# Pairing a minibinder with a strand of HypA

A phenylalanine juts from a strand of archaeal HypA, a hydrogenase maturation factor, beside a run of valines. This was the site of a 63-residue minibinder. The structures and binding effects described here came from a prediction model and are presumably sensible estimates, but none was measured.

The target: MHEVSVVSNMVEAILKELEKYDVERVEEVNVLIGDLTSLGAEQLEFAYEIVTRGTILEGSRFVIEREEVRVRCTECGYGGPADTLESDFMDHSVSVIACPKCGGHVEITAGQACRVRDLNIVEADRCSN

The starting binder: QNEDWEIFELRFFPDGNRLYAEFRVRKDGKEYAYIAILPIDEDETIEEVREILIEFIEEFLNQ

The predicted pose of the binder on its target:
Amino acid sequence: MHEVSVVSNMVEAILKELEKYDVERVEEVNVLIGDLTSLGAEQLEFAYEIVTRGTILEGSRFVIEREEVRVRCTECGYGGPADTLESDFMDHSVSVIACPKCGGHVEITAGQACRVRDLNIVEADRCSN
Amino acid sequence: QNEDWEIFELRFFPDGNRLYAEFRVRKDGKEYAYIAILPIDEDETIEEVREILIEFIEEFLNQ
């Protein structure tokens, strides 16, 4: 499942970054997911639960923030949101984009993100007793 | 009829884990410009994904 591969890569990177700290637990992982990635929130949440088992991330809150697709048309000057046509083809999710105003060529300015945005951690250096 | 389209520009470029196709189509005297985007899985080559995307474009245009 594509979502499992994405989450596995994110988790691996998080675990490497956490090695720099004396982490007691992780409370929250916040990710930014662009609509052009065609990644499903429920599938990402399920993958996160599976992938984090046995790691310090197990049981942490997984928060998905969406990034809307935005474009700039090079032909008519439109700048703003654009709808994507989503299609399943040969076990792949394909997205199609055109200018919503004129149907002309666009440049994508947002909607492609797939990254960890924030971590909320508790460090082991707490008051004794 | 539904097959009276002509692709006159088609360009592929990979970026990250995705393959992009920019293509321009003429149909019934009118021109259209599209971007189609397909993710590349870890088990796939760019060439394999490119061929899938070409087939998708043909099906997309014949709708």

The binder's third strand paired with the target's backbone at S95, I97 and G103, while its helix covered that phenylalanine, F89, along with V94 and V96. Each mutant was made from the running best and compared with it. Mutations always refer to the binder.

## The helix and the paired strand

The first mutant, E22K, R24Q, E44S and E59R, ranked far lower. It had no reliable pose to inspect, but the changes removed three acids and gave up the binder's R24 salt bridge to target E75 and E44 hydrogen bond to target H92.

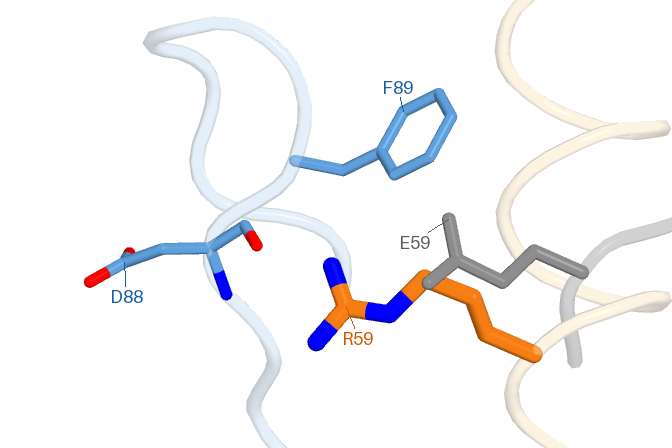
E59R near target D88 and F89, overlaid on the starting pose, with the old side chain gray, the new one orange and target residues blue. Only one of the repeated predictions is pictured each time, with dashes for its possible hydrogen bonds; some don't hold up in repeat predictions, and the text doesn't count them.

Y20Q, I37N, D41T and E59A were also computed to be very unfavorable, with no dependable placement. Binder I37 had rested against target L36, a greasy spot where a polar asparagine may have been costly.

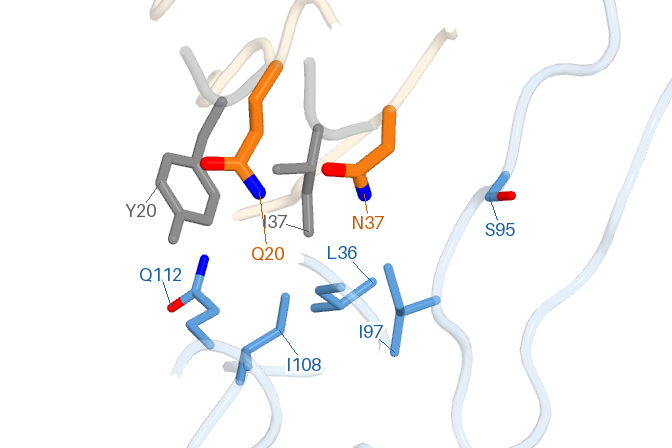
I37N and Y20Q with target L36, S95, I97, I108 and Q112.

Pairing E44R with F56Y dropped the rank sharply and left the pose uncertain. The first replaced the acid bonded to target H92. The second added a hydroxyl to a helix residue nestled among target S87, F89, V94 and V96. Either could have been responsible.

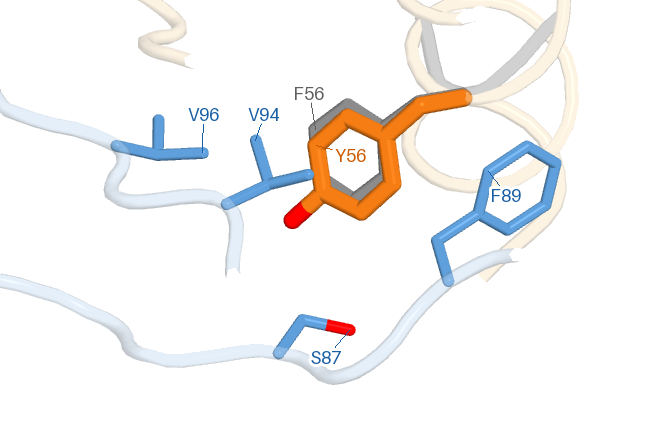
F56Y overlaid on the starting pose, with target S87, F89, V94 and V96.

With P39Y and I52D, the rank hardly moved. The tyrosine, on the third strand, hydrogen-bonded to the target backbone at L36 and T37, while the helix aspartate kept target M90 but lost F89. Gain and loss may have cancelled.

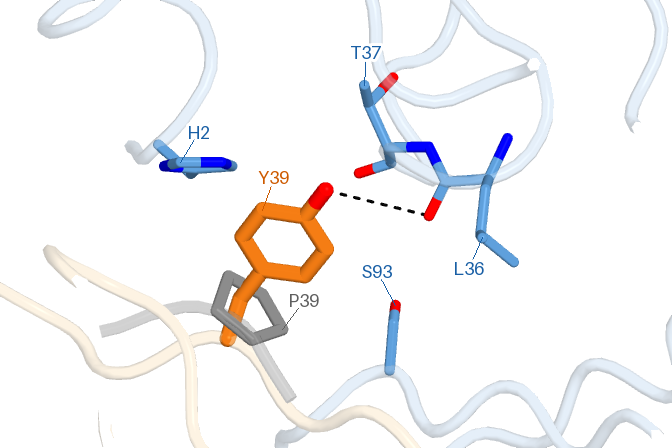
P39Y with target H2, L36, T37 and S93.

## The strands and their flanking loops

G16Y, Y20Q, Y32R and D41E ranked higher and became the running best. Where glycine had made no lasting contact, the loop tyrosine hydrogen-bonded to target N9. Binder R32 settled against target G103, while E41 only grazed the target and Q20 gave up the tyrosine's grip on target Q112. The added contacts may have outweighed that loss.

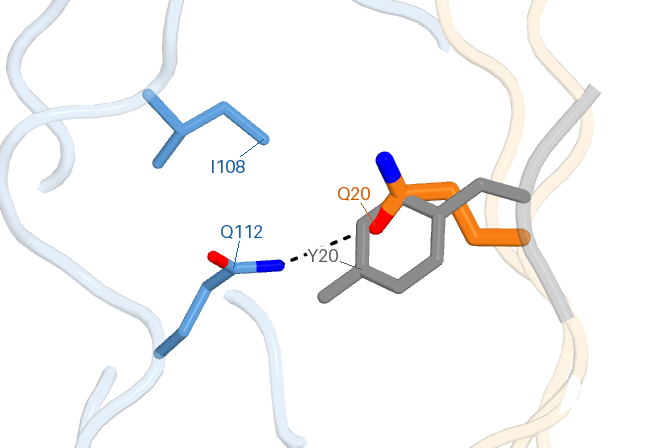
Y20Q with target I108 and Q112.

R18T with I37L was computed to be about neutral. The shorter threonine no longer reached target Q112. Leucine preserved the backbone bond to target S95 and traded L36 for I97 and I108, suggesting some freedom among hydrophobic side chains here.

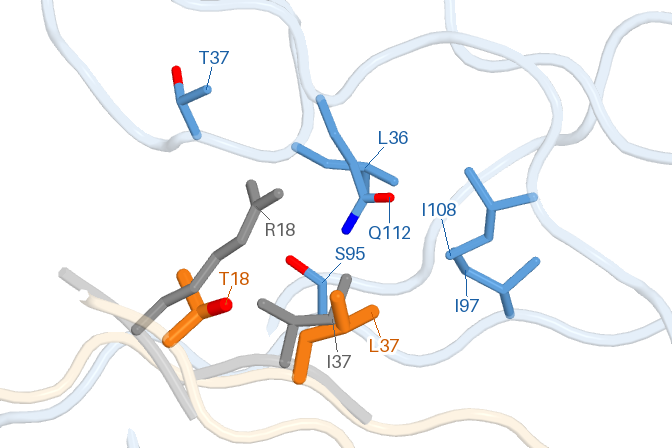
I37L and R18T with target L36, T37, S95, I97, I108 and Q112.

A lower rank followed E31V, A33D, L38Q and I52F. The mutated residues kept their partners, and F52 added target H92, but binder R24 lost target E75 and H105. Putting polar groups at 33 and 38, both tucked against the target, may also have hurt.

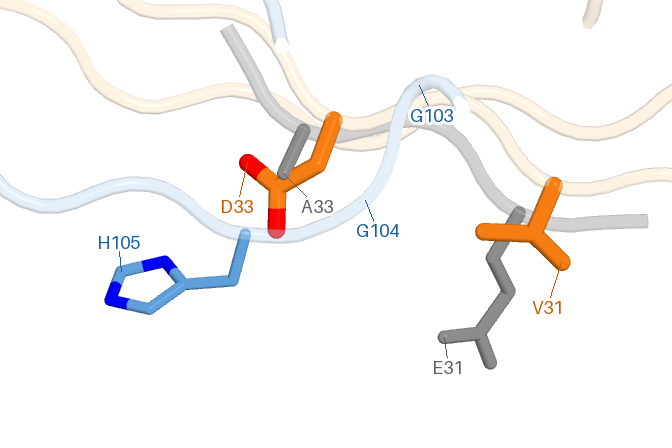
A33D and E31V with target G103, G104 and H105.

L38Q, E42P, E55P and F60W were computed to be unfavorable. Glutamine again lay against target H92 and V94. Binder P42 exchanged a hydrogen bond to target S5 for contact with M1 and H2, and W60 lost target L85. Proline at 55 could also have strained the helix, since it lacks a backbone NH.

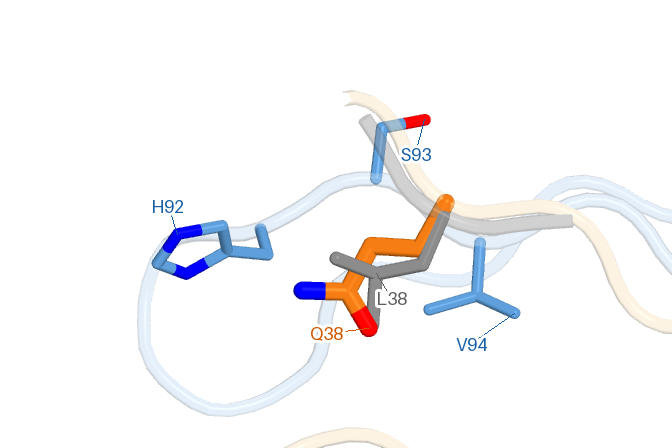
L38Q with target H92, S93 and V94.

I35S and E42Y left the rank essentially unchanged. Serine kept the backbone bond to target I97 but lost V106 and I108, and the tyrosine lost target S5. Binder Y16 meanwhile gained target T37, Q112 and C114, perhaps compensating.

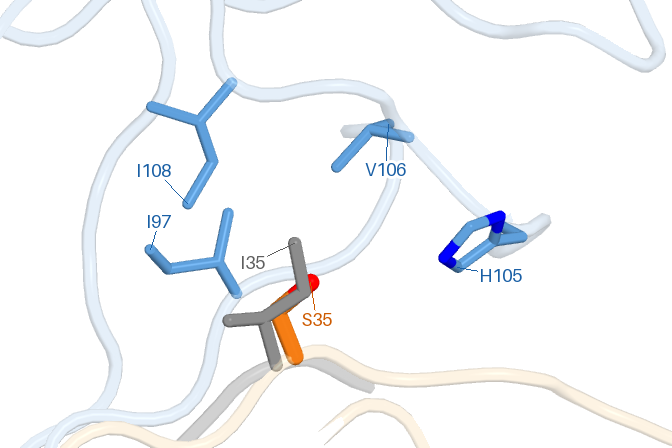
I35S with target I97, H105, V106 and I108.

The mutant carrying R24H, A33L, L38F and E42R ranked much lower and could not be placed with confidence. It enlarged two third-strand residues already touching the target and replaced the side chains bonded to target E75 and S5, so no single cause stood out.

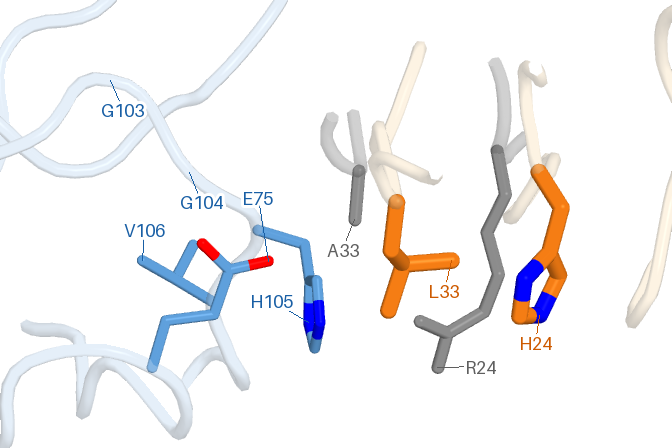
A33L and R24H with target E75, G103, G104, H105 and V106.

## From F89 to the target's N-terminus

R11E and E59Y were computed to be favorable, and both were carried forward. Position 11 made no lasting target contact before or after. At 59, an aromatic ring replaced an acid against target F89, plausibly a better match. Elsewhere, binder Y16 gained target T37 and C114, and R18 bonded to the T37 backbone, although R24's salt bridge disappeared.

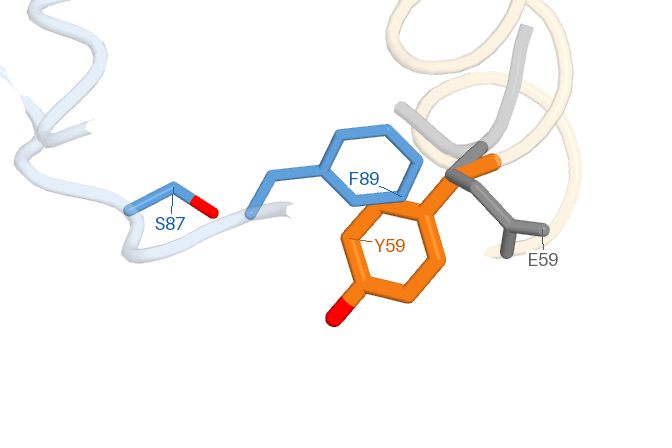
E59Y with target S87 and F89.

F13M plus A33I ranked lower. Methionine lost the first strand's contact with target Q112. Isoleucine kept target H105 and restored a backbone bond to G103, but binder Y16 and R18 both let go of target T37.

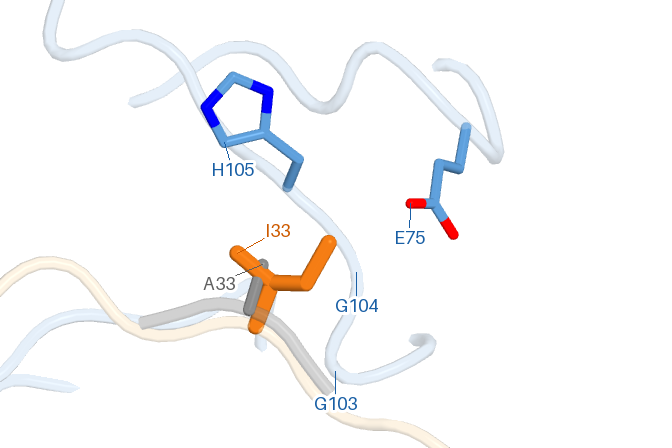
A33I with target E75, G103, G104 and H105.

Combining D15E, R18E, A33S and I37V was computed to be unfavorable. Valine retained the isoleucine's contacts, and serine bonded through its backbone to target G103. Binder E18 still touched target T37 but lost the hydrogen bond, as expected when an acid replaces a donor, and E15 drifted clear of the target.

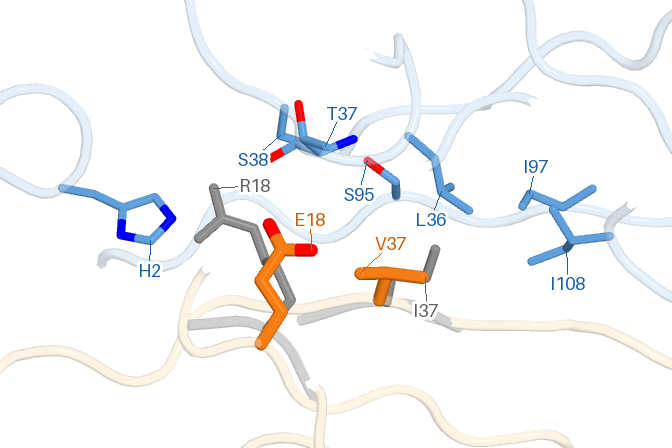
I37V and R18E with target H2, L36, T37, S38, S95, I97 and I108.

N17E and K30I ranked higher, making this the new running best. On the second strand, glutamate added a hydrogen bond to target H2, which asparagine had merely touched. Binder E41 bonded to H2 as well, and D15 met target C114. Position 30 stayed off the interface, so acids around the histidine were the likelier explanation, though neither mutation was tried alone.

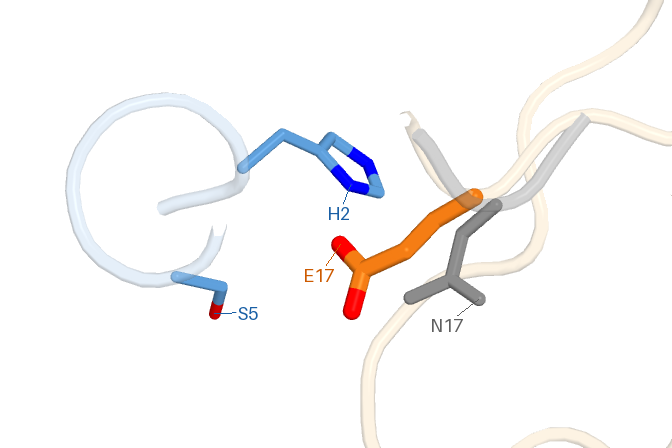
N17E with target H2 and S5.

## Polar edges and the hydrophobic center

R18E with E44Y ranked far lower. Both replaced residues lost a hydrogen bond, position 18 to the target's T37 backbone and position 44 to target H92. Binder E41 also lost its bond to target H2, and new bonds from Y16 and Y59 evidently did not compensate.

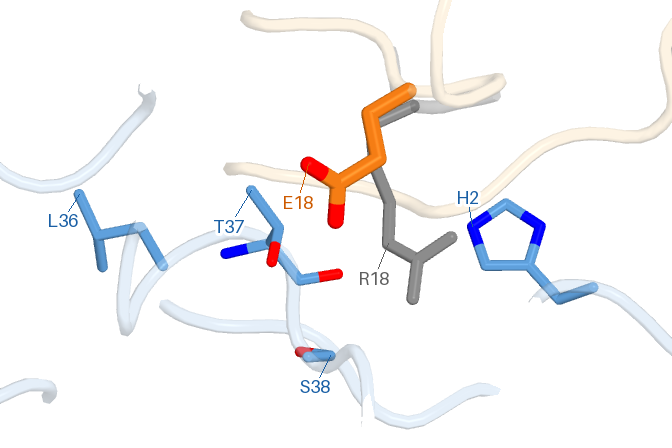
R18E with target H2, L36, T37 and S38.

D15E and Y59R were computed to be strongly unfavorable. The longer loop acid left target C114, and binder E41 again lost its bond to target H2. Arginine still touched target F89, though perhaps less effectively than a ring. These modest shifts did not fully explain the drop.

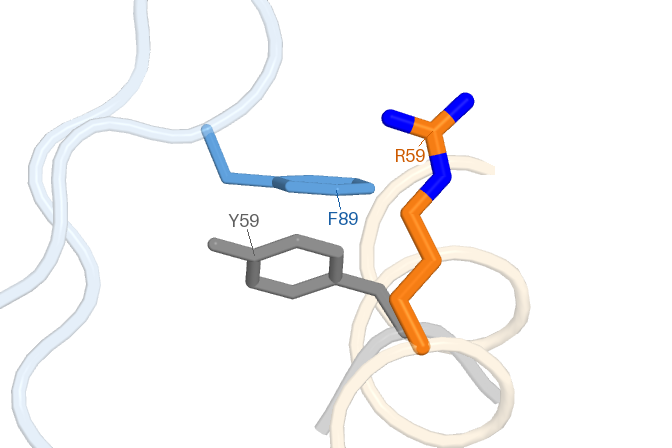
Y59R with target F89.

The rank also fell steeply with R32E and E44D. Position 32 only skimmed target G103 either way. Aspartate at 44, one carbon shorter than glutamate, no longer reached target H92, suggesting that length mattered as well as charge. Binder D15, R18 and I35 lost contacts too.

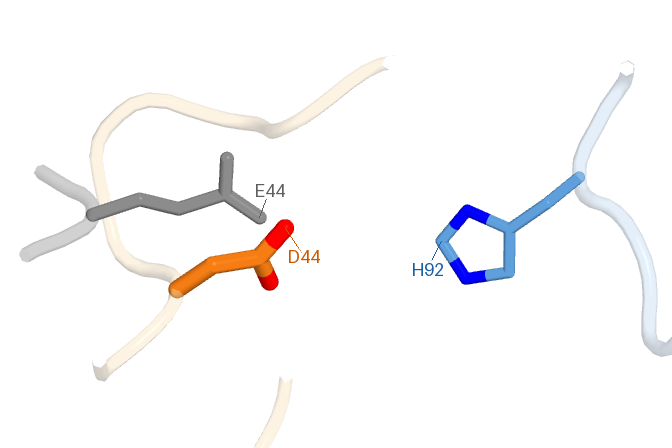
E44D with target H92.

R32N and E55D made no real difference to the rank. Position 32 remained at the fringe, and the shorter helix acid kept target F89 while losing M90, a contact that seemed dispensable.

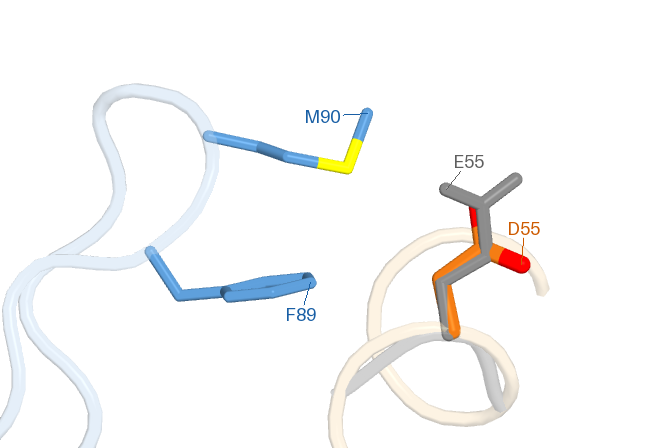
E55D with target F89 and M90.

I35W with F56I ranked far lower and yielded no trustworthy pose. Tryptophan may have been too bulky against target I97, V106 and I108, while isoleucine removed the helix's ring from target F89, V94 and V96.

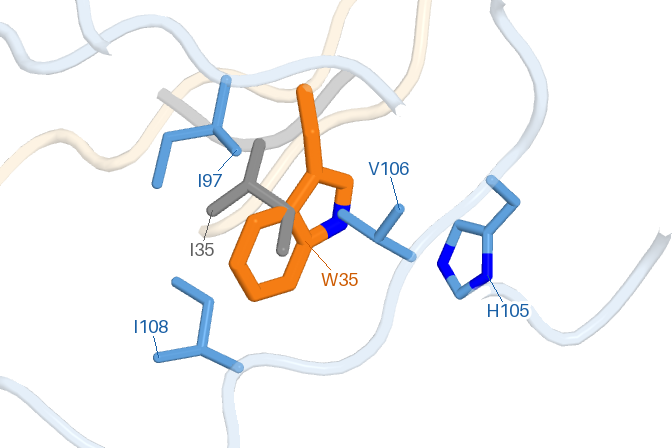
I35W with target I97, H105, V106 and I108.

## The whole interface

The best design overall carried R11E, G16Y, N17E, Y20Q, K30I, Y32R, D41E and E59Y. It ranked far higher than the start, with a confidently predicted interface.

Its sequence: QNEDWEIFELEFFPDYERLQAEFRVRKDGIERAYIAILPIEEDETIEEVREILIEFIEYFLNQ

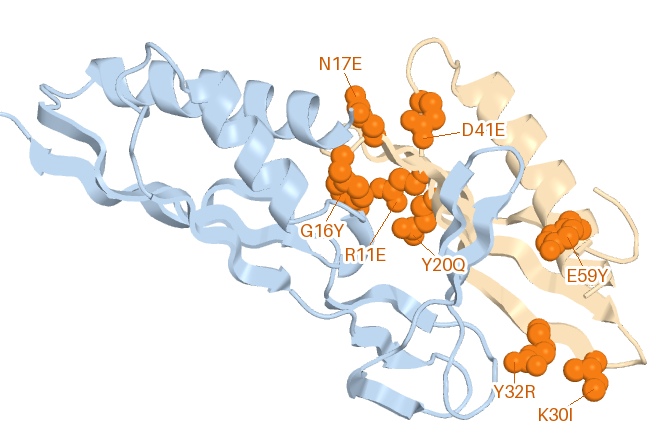
The final complex, with the target pale blue, the binder pale orange and side chains that differ from the start as orange spheres.

Most mutations came in groups, so individual preferences remain inferences. The predictions favored a strand paired with target S95 and I97, with medium-sized hydrophobic side chains at binder positions 35, 37 and 38, although serine was tolerated at 35. They kept a small alanine at 33 against target H105. Over target F89, V94 and V96, they favored aromatic rings: the binder's F56, Y59 and F60.

Around that center, they favored glutamates at binder 17 and 41 for target H2, and at 44 for target H92. Binder D15 and Y16 met target C114, while R18 supplied a donor for the target's T37 backbone.

The changes to avoid were those that recurred only in lower-ranked mutants: replacing E44 or A33, lengthening D15, putting an acid at 18, glutamine at 38 or arginine at 59, and altering F56.